# Fitting a nanobody to a CBS domain-containing protein

The nanobody covers a patch of strand, loop and helix on a CBS domain-containing protein from Chromatiaceae. Acidic side chains mingle there with hydrophobic ones, and basic residues lie nearby.

Target: MDVGAVPDILNLTQRSHPMQTVAQVLQHKGNEVWTIDPDASVLDAIGEMARKDSGALVVVEGPRVLGMISERQYARGVALMGRSSRDTRVRDIMRADGPSVTPGTDVITCMQLITEHRTRHLPVMSDKELVGLVSIGDLVAAIIVDQQHTIEQLQSFIAIATG

Starting nanobody: QVQLQESGGGLVQAGGSLKLSCTASGLISSIHRMGWFRQIARKKREFVASIKIDDGRTNYLDSVKGRFIISRDDAKNTLYLQMNSLKPEDTAVYYCAAGENPAASIINPEDYYWGQGTQVTVSS

The two are predicted to dock like this:
Amino acid sequence: MDVGAVPDILNLTQRSHPMQTVAQVLQHKGNEVWTIDPDASVLDAIGEMARKDSGALVVVEGPRVLGMISERQYARGVALMGRSSRDTRVRDIMRADGPSVTPGTDVITCMQLITEHRTRHLPVMSDKELVGLVSIGDLVAAIIVDQQHTIEQLQSFIAIATG
Amino acid sequence: QVQLQESGGGLVQAGGSLKLSCTASGLISSIHRMGWFRQIARKKREFVASIKIDDGRTNYLDSVKGRFIISRDDAKNTLYLQMNSLKPEDTAVYYCAAGENPAASIINPEDYYWGQGTQVTVSS
């Protein structure tokens, strides 16, 4: 019996299932992007997050993306500082220096950016235009689907090799 | 609850001017922001200009800044867009929009009332 016939499992996962991109994630989840004006109150921002069931909003002024606001910015910029959410503006606490990605960015790179920058959302930009938003949940779901496809391919290979 | 009616579109030569009007009716006391968008066939609507009702603050698409002027007549509930130095690239259907939600940005079209649109055609 030839003991060298079993493929390297690491190579199988890399060769048999190409890494998903942000474009593919958006195709499944949709391209909806929840946004807010920088001069809106933080209270309005929290209300909008609740209505859209989203932990973050992209801050947009006219055609320009200025940054992001999340529950983290509220906690740090309003609650801990003793400010009023009614009287604080989104531009005063938003994160303006956060990372963004393109439709061609792969999911693993997105997870690295999320970890490195301690963020849970990544705006998706194409030619300076906001085209989507991906969350850590969206990325995890995409990774789980990829792993399930890899498991199914390995199970099929094993069945063929032993049958 | 808000109805918007655009007028003033038409055919104009490059370098010419055109003034669009948008009259708002219905439950207009709740409007926080008004603006103009435009749409070239088979593309998404593009922001052109906006004005906040409370403070008159304006915002413009970079490519029209200095050429287009948004203004409002409160007594007539009418929004205007003065378009000067028109270029063939400005050819589009122009839509008036009105938003009630002070949190809404100009990118989320579902947060706005929309007019029927008026065609602007700029010949070279």

All structures and changes in binding here come from computation, not measurement. Numbering runs sequentially along each chain, not by an antibody scheme. Residues belong to the nanobody unless marked as the target's.

## Round 1

In CDR3, N101 hydrogen-bonds to target E48, and A103 rests against target I36 and D44. What follows from N to R at position 101 with A to G at position 103?

Prediction: The pair scores below the starting design, which remains the running best. No reliable pose emerges, and the two effects cannot be separated.

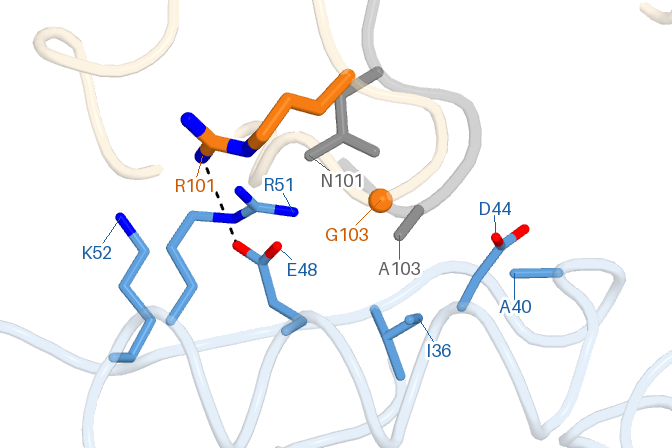
N to R at position 101 and A to G at position 103 near target I36 and E48, with old side chains gray, new ones orange and target residues blue. Dashes in these pictures mark polar contacts in a single prediction; a bond that most other predictions lack is treated as absent in the text.

## Round 2

What about N to R at position 101 alone, replacing the hydrogen-bond partner of target E48?

Prediction: The modelled interaction gets weaker, with an uncertain pose. Offering an opposite charge is apparently not enough in this background.

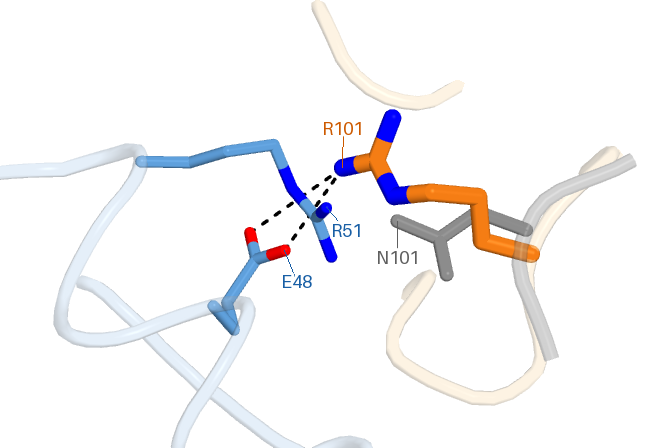
N to R at position 101 near target E48 and R51.

## Round 3

A103 touches target I36 and D44. How does A to M at position 103 fare?

Prediction: It is predicted to bind far worse. No dependable pose results, but methionine may be too large for the space.

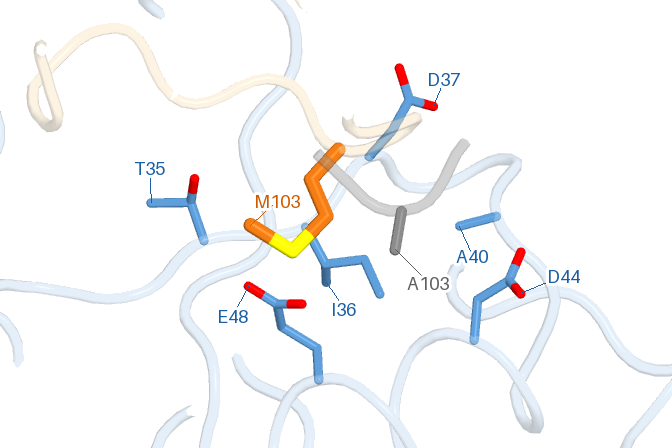
A to M at position 103 near target I36 and D44.

## Round 4

R57 in CDR2 pairs with target D39 near target R91, while N101 bonds to target E48 and D111 lies near that same acid. What comes of R to M at position 57, N to S at position 101 and D to R at position 111?

Prediction: The trio underperforms in silico and has no settled pose. Losing polar contacts may outweigh any relief of repulsion.

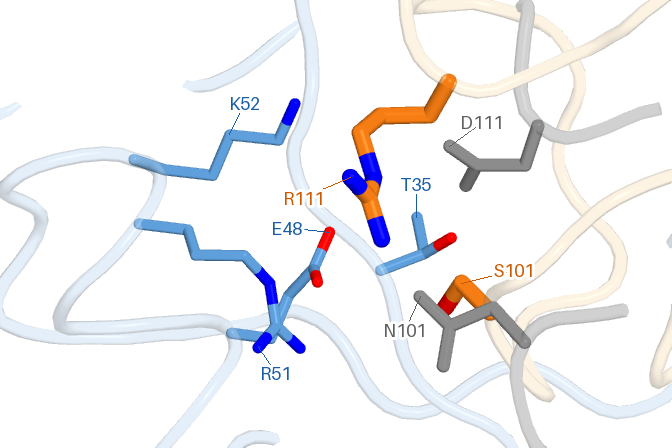
D to R at position 111 and N to S at position 101 near target E48 and K52.

## Round 5

R57 forms a salt bridge with target D39, and I107 in CDR3 leans on target V60. What happens with R to K at position 57 and I to L at position 107?

Prediction: The modelled interaction gets stronger, making this the running best. K57 bridges both target D39 and E61, L107 keeps the hydrophobic contact, and N108 gains a hydrogen bond to the target T35 backbone. The extra salt bridge plausibly helps, though neither mutation is tested alone.

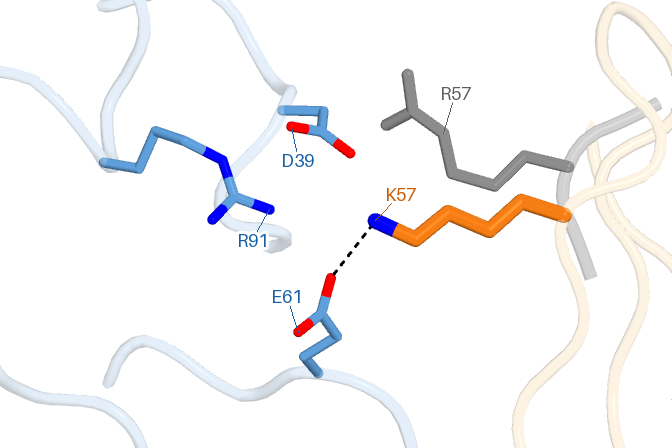
R to K at position 57 near target D39, E61 and R91.

## Round 6

A103 meets target I36 and D44 and shares a backbone hydrogen bond with target D37. What does A to G at position 103 do?

Prediction: Predicted binding is reduced, and the pose is unclear. Glycine probably sacrifices the methyl group's packing and loosens the loop.

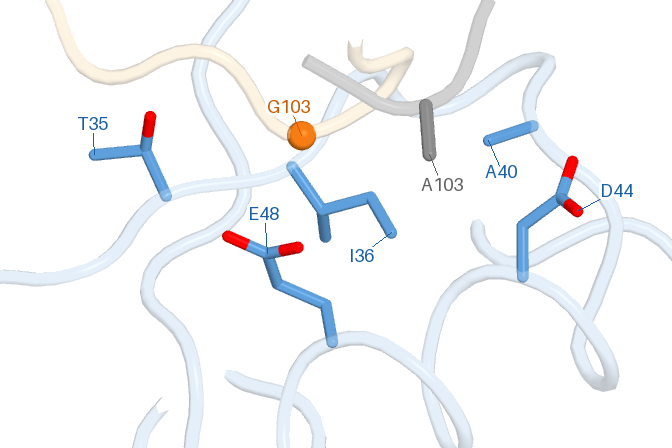
A to G at position 103 near target I36 and D44.

## Round 7

A103 and S105 both touch target I36, and S105 hydrogen-bonds to target T35. How about A to K at position 103 with S to N at position 105?

Prediction: The variant scores far below the running best and cannot be placed reliably. Crowding seems likely, as with methionine at 103.

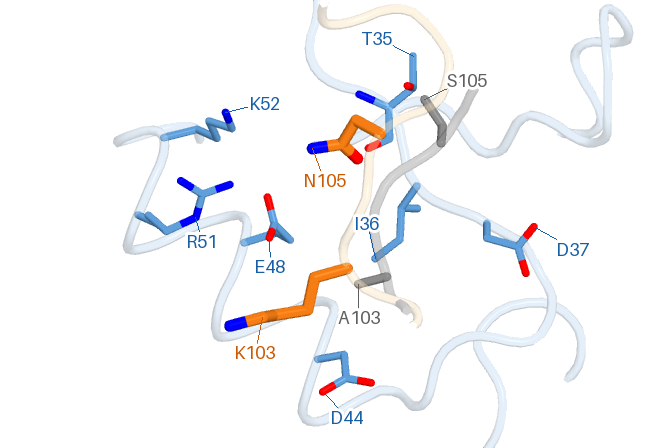
A to K at position 103 and S to N at position 105, overlaid on the earlier pose near target T35 and I36.

## Round 8

R33 in CDR1 pairs with target D37, which P102 only grazes, while E110 contacts target W34 and K52. What results from R to H at position 33, P to W at position 102 and E to Y at position 110?

Prediction: The modelled interaction gets much weaker, leaving no trustworthy pose. Removing salt-bridge partners and adding bulk could each contribute.

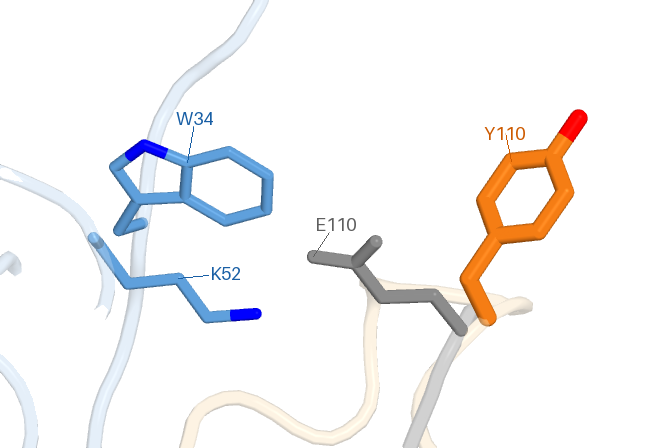
E to Y at position 110, overlaid on the earlier pose near target W34 and K52.

## Round 9

G99 in CDR3 makes no lasting target contact. Does G to T at position 99 matter?

Prediction: It is predicted to bind worse. T99 also stays clear, but N101 and A103 lose hydrogen bonds and S105 leaves target I36, suggesting that glycine permits the loop's shape.

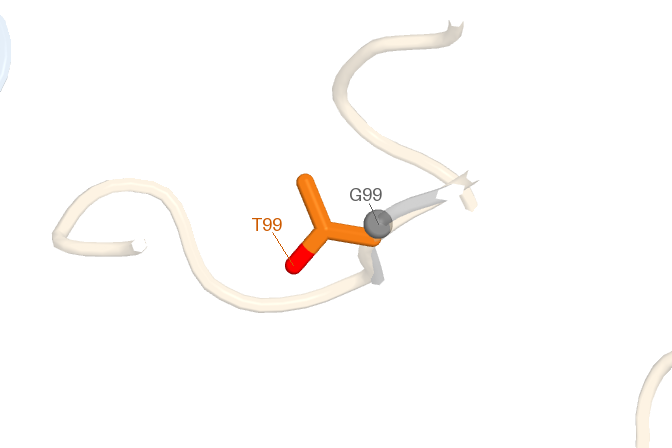
G to T at position 99, with no target residue close enough to draw.

## Round 10

S105 hydrogen-bonds to target T35 and sits against target I36. What is the effect of S to D at position 105?

Prediction: Predicted binding is sharply reduced, without a credible pose. A carboxylate may be costly to bury, especially near target D37.

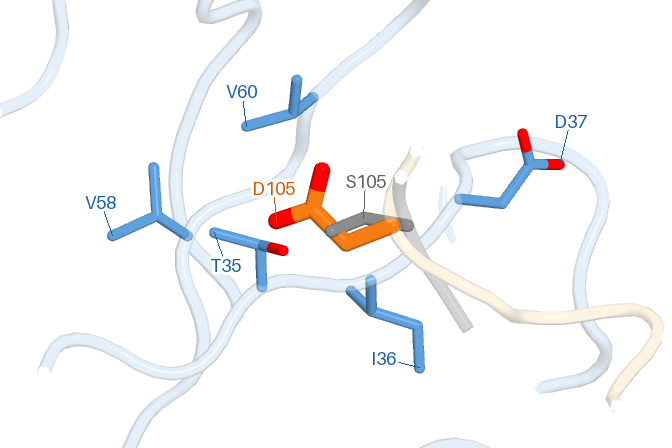
S to D at position 105, overlaid on the earlier pose near target T35, I36 and D37.

## Round 11

I28 in CDR1 has no consistent target contact. How does I to T at position 28 compare?

Prediction: It underperforms in silico. T28 gains no contact, and N108 loses its bond to the target T35 backbone, an indirect effect the contacts do not explain.

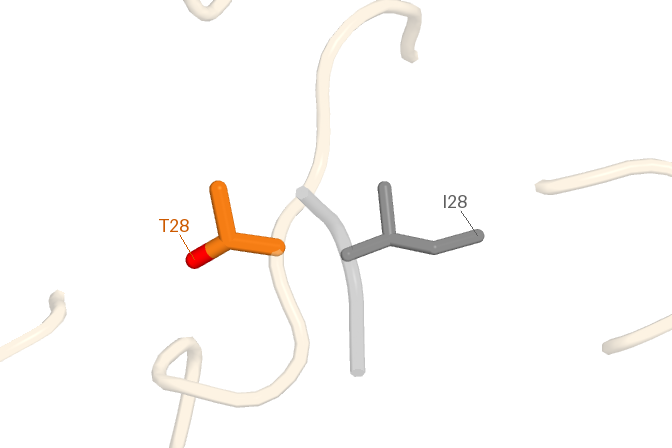
I to T at position 28, with no target residue in drawing range.

## Round 12

R33 pairs with target D37, and N101 bonds to target E48. What follows from R to Y at position 33 with N to D at position 101?

Prediction: The variant is predicted to bind far worse, and its pose is unresolved. Both mutations shift charge toward negative opposite target acids, which is probably unfavorable.

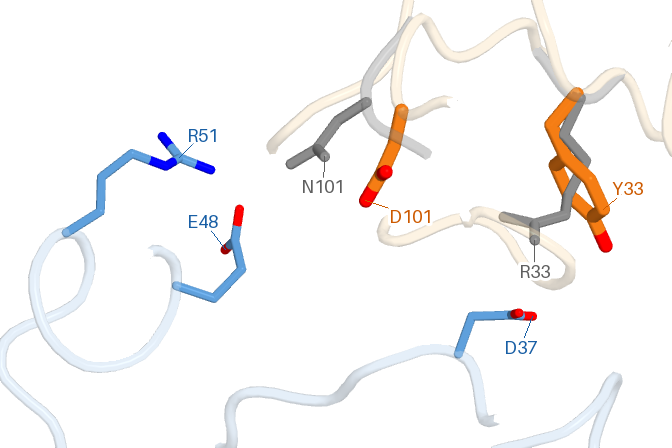
R to Y at position 33 and N to D at position 101, overlaid on the earlier pose near target D37 and E48.

## Round 13

N101 bonds to target E48 and S105 to target T35, while Y112 has no stable contact. What comes of N to R at position 101, S to T at position 105 and Y to N at position 112?

Prediction: The trio scores far above the running best and replaces it. R101 forms a salt bridge with target E48 and lies against target R51 despite their like charges. T105 keeps serine's contacts and adds target D37 and V60, while N112 makes none. R33's salt bridge and N108's bond to the target T35 backbone disappear.

Because R101 alone underperforms in round 2, any benefit from it likely depends on context. Threonine's extra methyl may seat the loop, but no single mutation can take the credit.

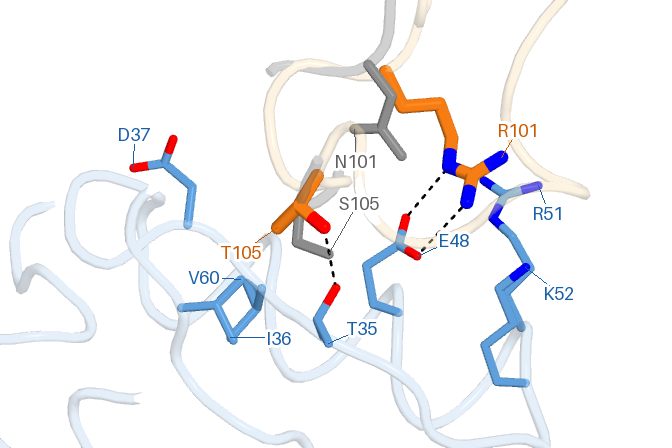
S to T at position 105 and N to R at position 101 near target T35, E48, R51 and V60.

## Round 14

R101 engages target E48 and R51, and P102 brushes target D37. What about R to Y at position 101 with P to H at position 102?

Prediction: The modelled interaction gets far weaker, with no firm pose. Losing arginine's charge, proline's rigidity or both could be responsible.

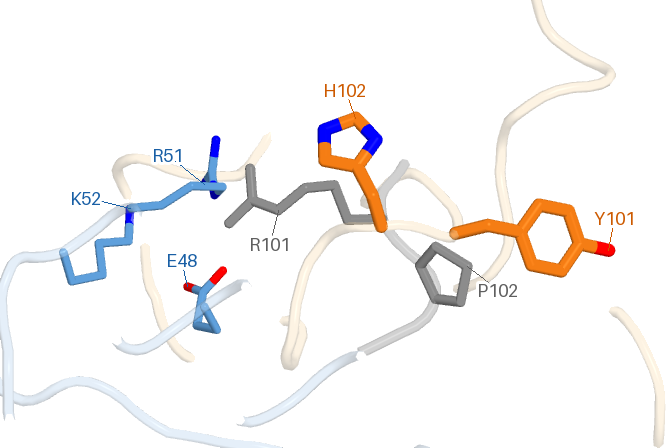
R to Y at position 101 and P to H at position 102 near target E48 and R51.

## Round 15

I106 in CDR3 holds no persistent target contact. What does I to L at position 106 do?

Prediction: Predicted binding is improved, and the mutation is carried forward. L106 also stays off the target, but R33 regains target D37, F47 meets target G62, and A103 shifts from target D44 to E48. Nanobody K52 loses its bridge to target D39. The loop may be settling differently.

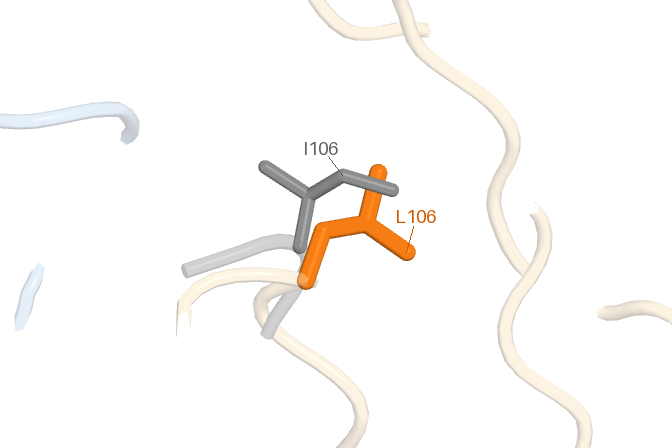
I to L at position 106, with no target residue near enough to show.

## Round 16

K57 bridges target D39 and E61, and L107 presses on target V60. How do K to Y at position 57 and L to I at position 107 fare?

Prediction: They underperform heavily in silico. Y57 merely rests against target E61, and I107 skims the surface. The lost salt bridges are the likelier cause, since the starting design accommodates I107.

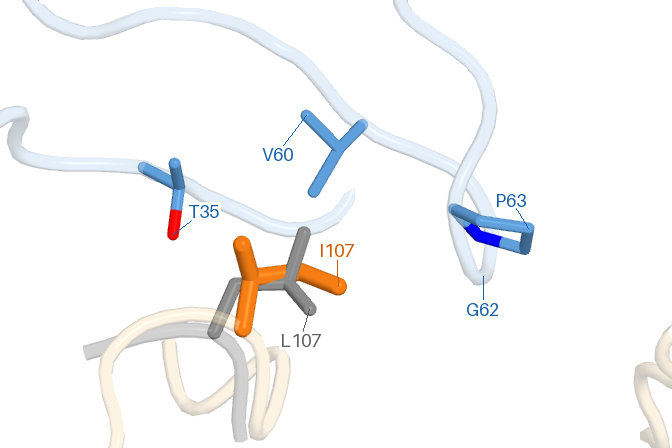
L to I at position 107 near target T35, V60 and P63.

## Round 17

K57 pairs with target D39 and E61, while N108 hydrogen-bonds to target V33 and T35 and touches target W34. What happens with K to N at position 57 and N to Y at position 108?

Prediction: The pair scores far below the running best. N57 hardly reaches target D39, and Y108 only grazes target V33, so both polar anchors appear lost.

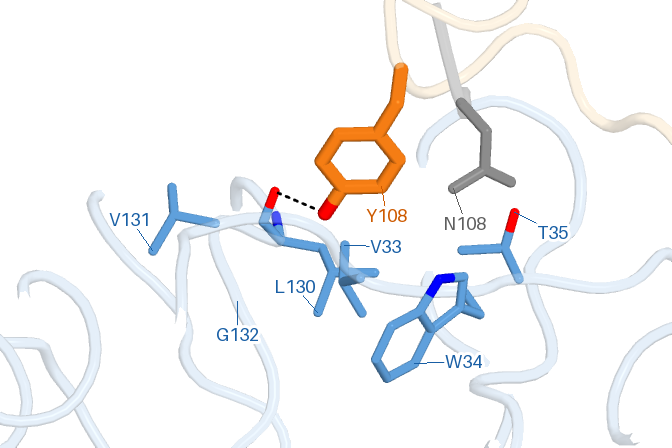
N to Y at position 108 near target V33, W34 and T35.

## What this target wants

The overall best is the design from round 15, predicted to bind far better than the start, with moderate confidence in its interface. Its new residues are K57, R101, T105, L106, L107 and N112.

Final nanobody: QVQLQESGGGLVQAGGSLKLSCTASGLISSIHRMGWFRQIARKKREFVASIKIDDGKTNYLDSVKGRFIISRDDAKNTLYLQMNSLKPEDTAVYYCAAGERPAATLLNPEDNYWGQGTQVTVSS

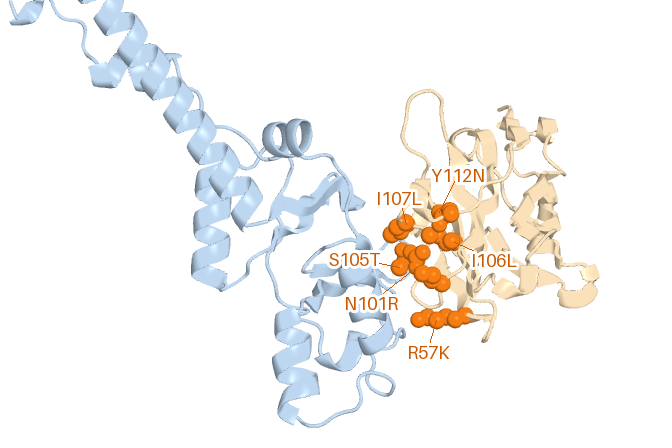
The final complex, with the target pale blue, the nanobody pale orange and mutated side chains as orange spheres.

The predictions favor positive side chains facing the target's acids: R33 at target D37, K57 at target D39 and E61 and, in the right company, R101 at target E48. They also favor a close-fitting CDR3, with small A103 against target I36, compact hydrogen-bonding T105 and N108 at target T35, and hydrophobic L107 on target V60. G99 and L106 seem to support this fit indirectly.

The models disfavor glycine or long side chains at 103, aspartate at 105, and combinations that strip the charge from 33 or 57 or put aromatic rings at 101, 102 or 108.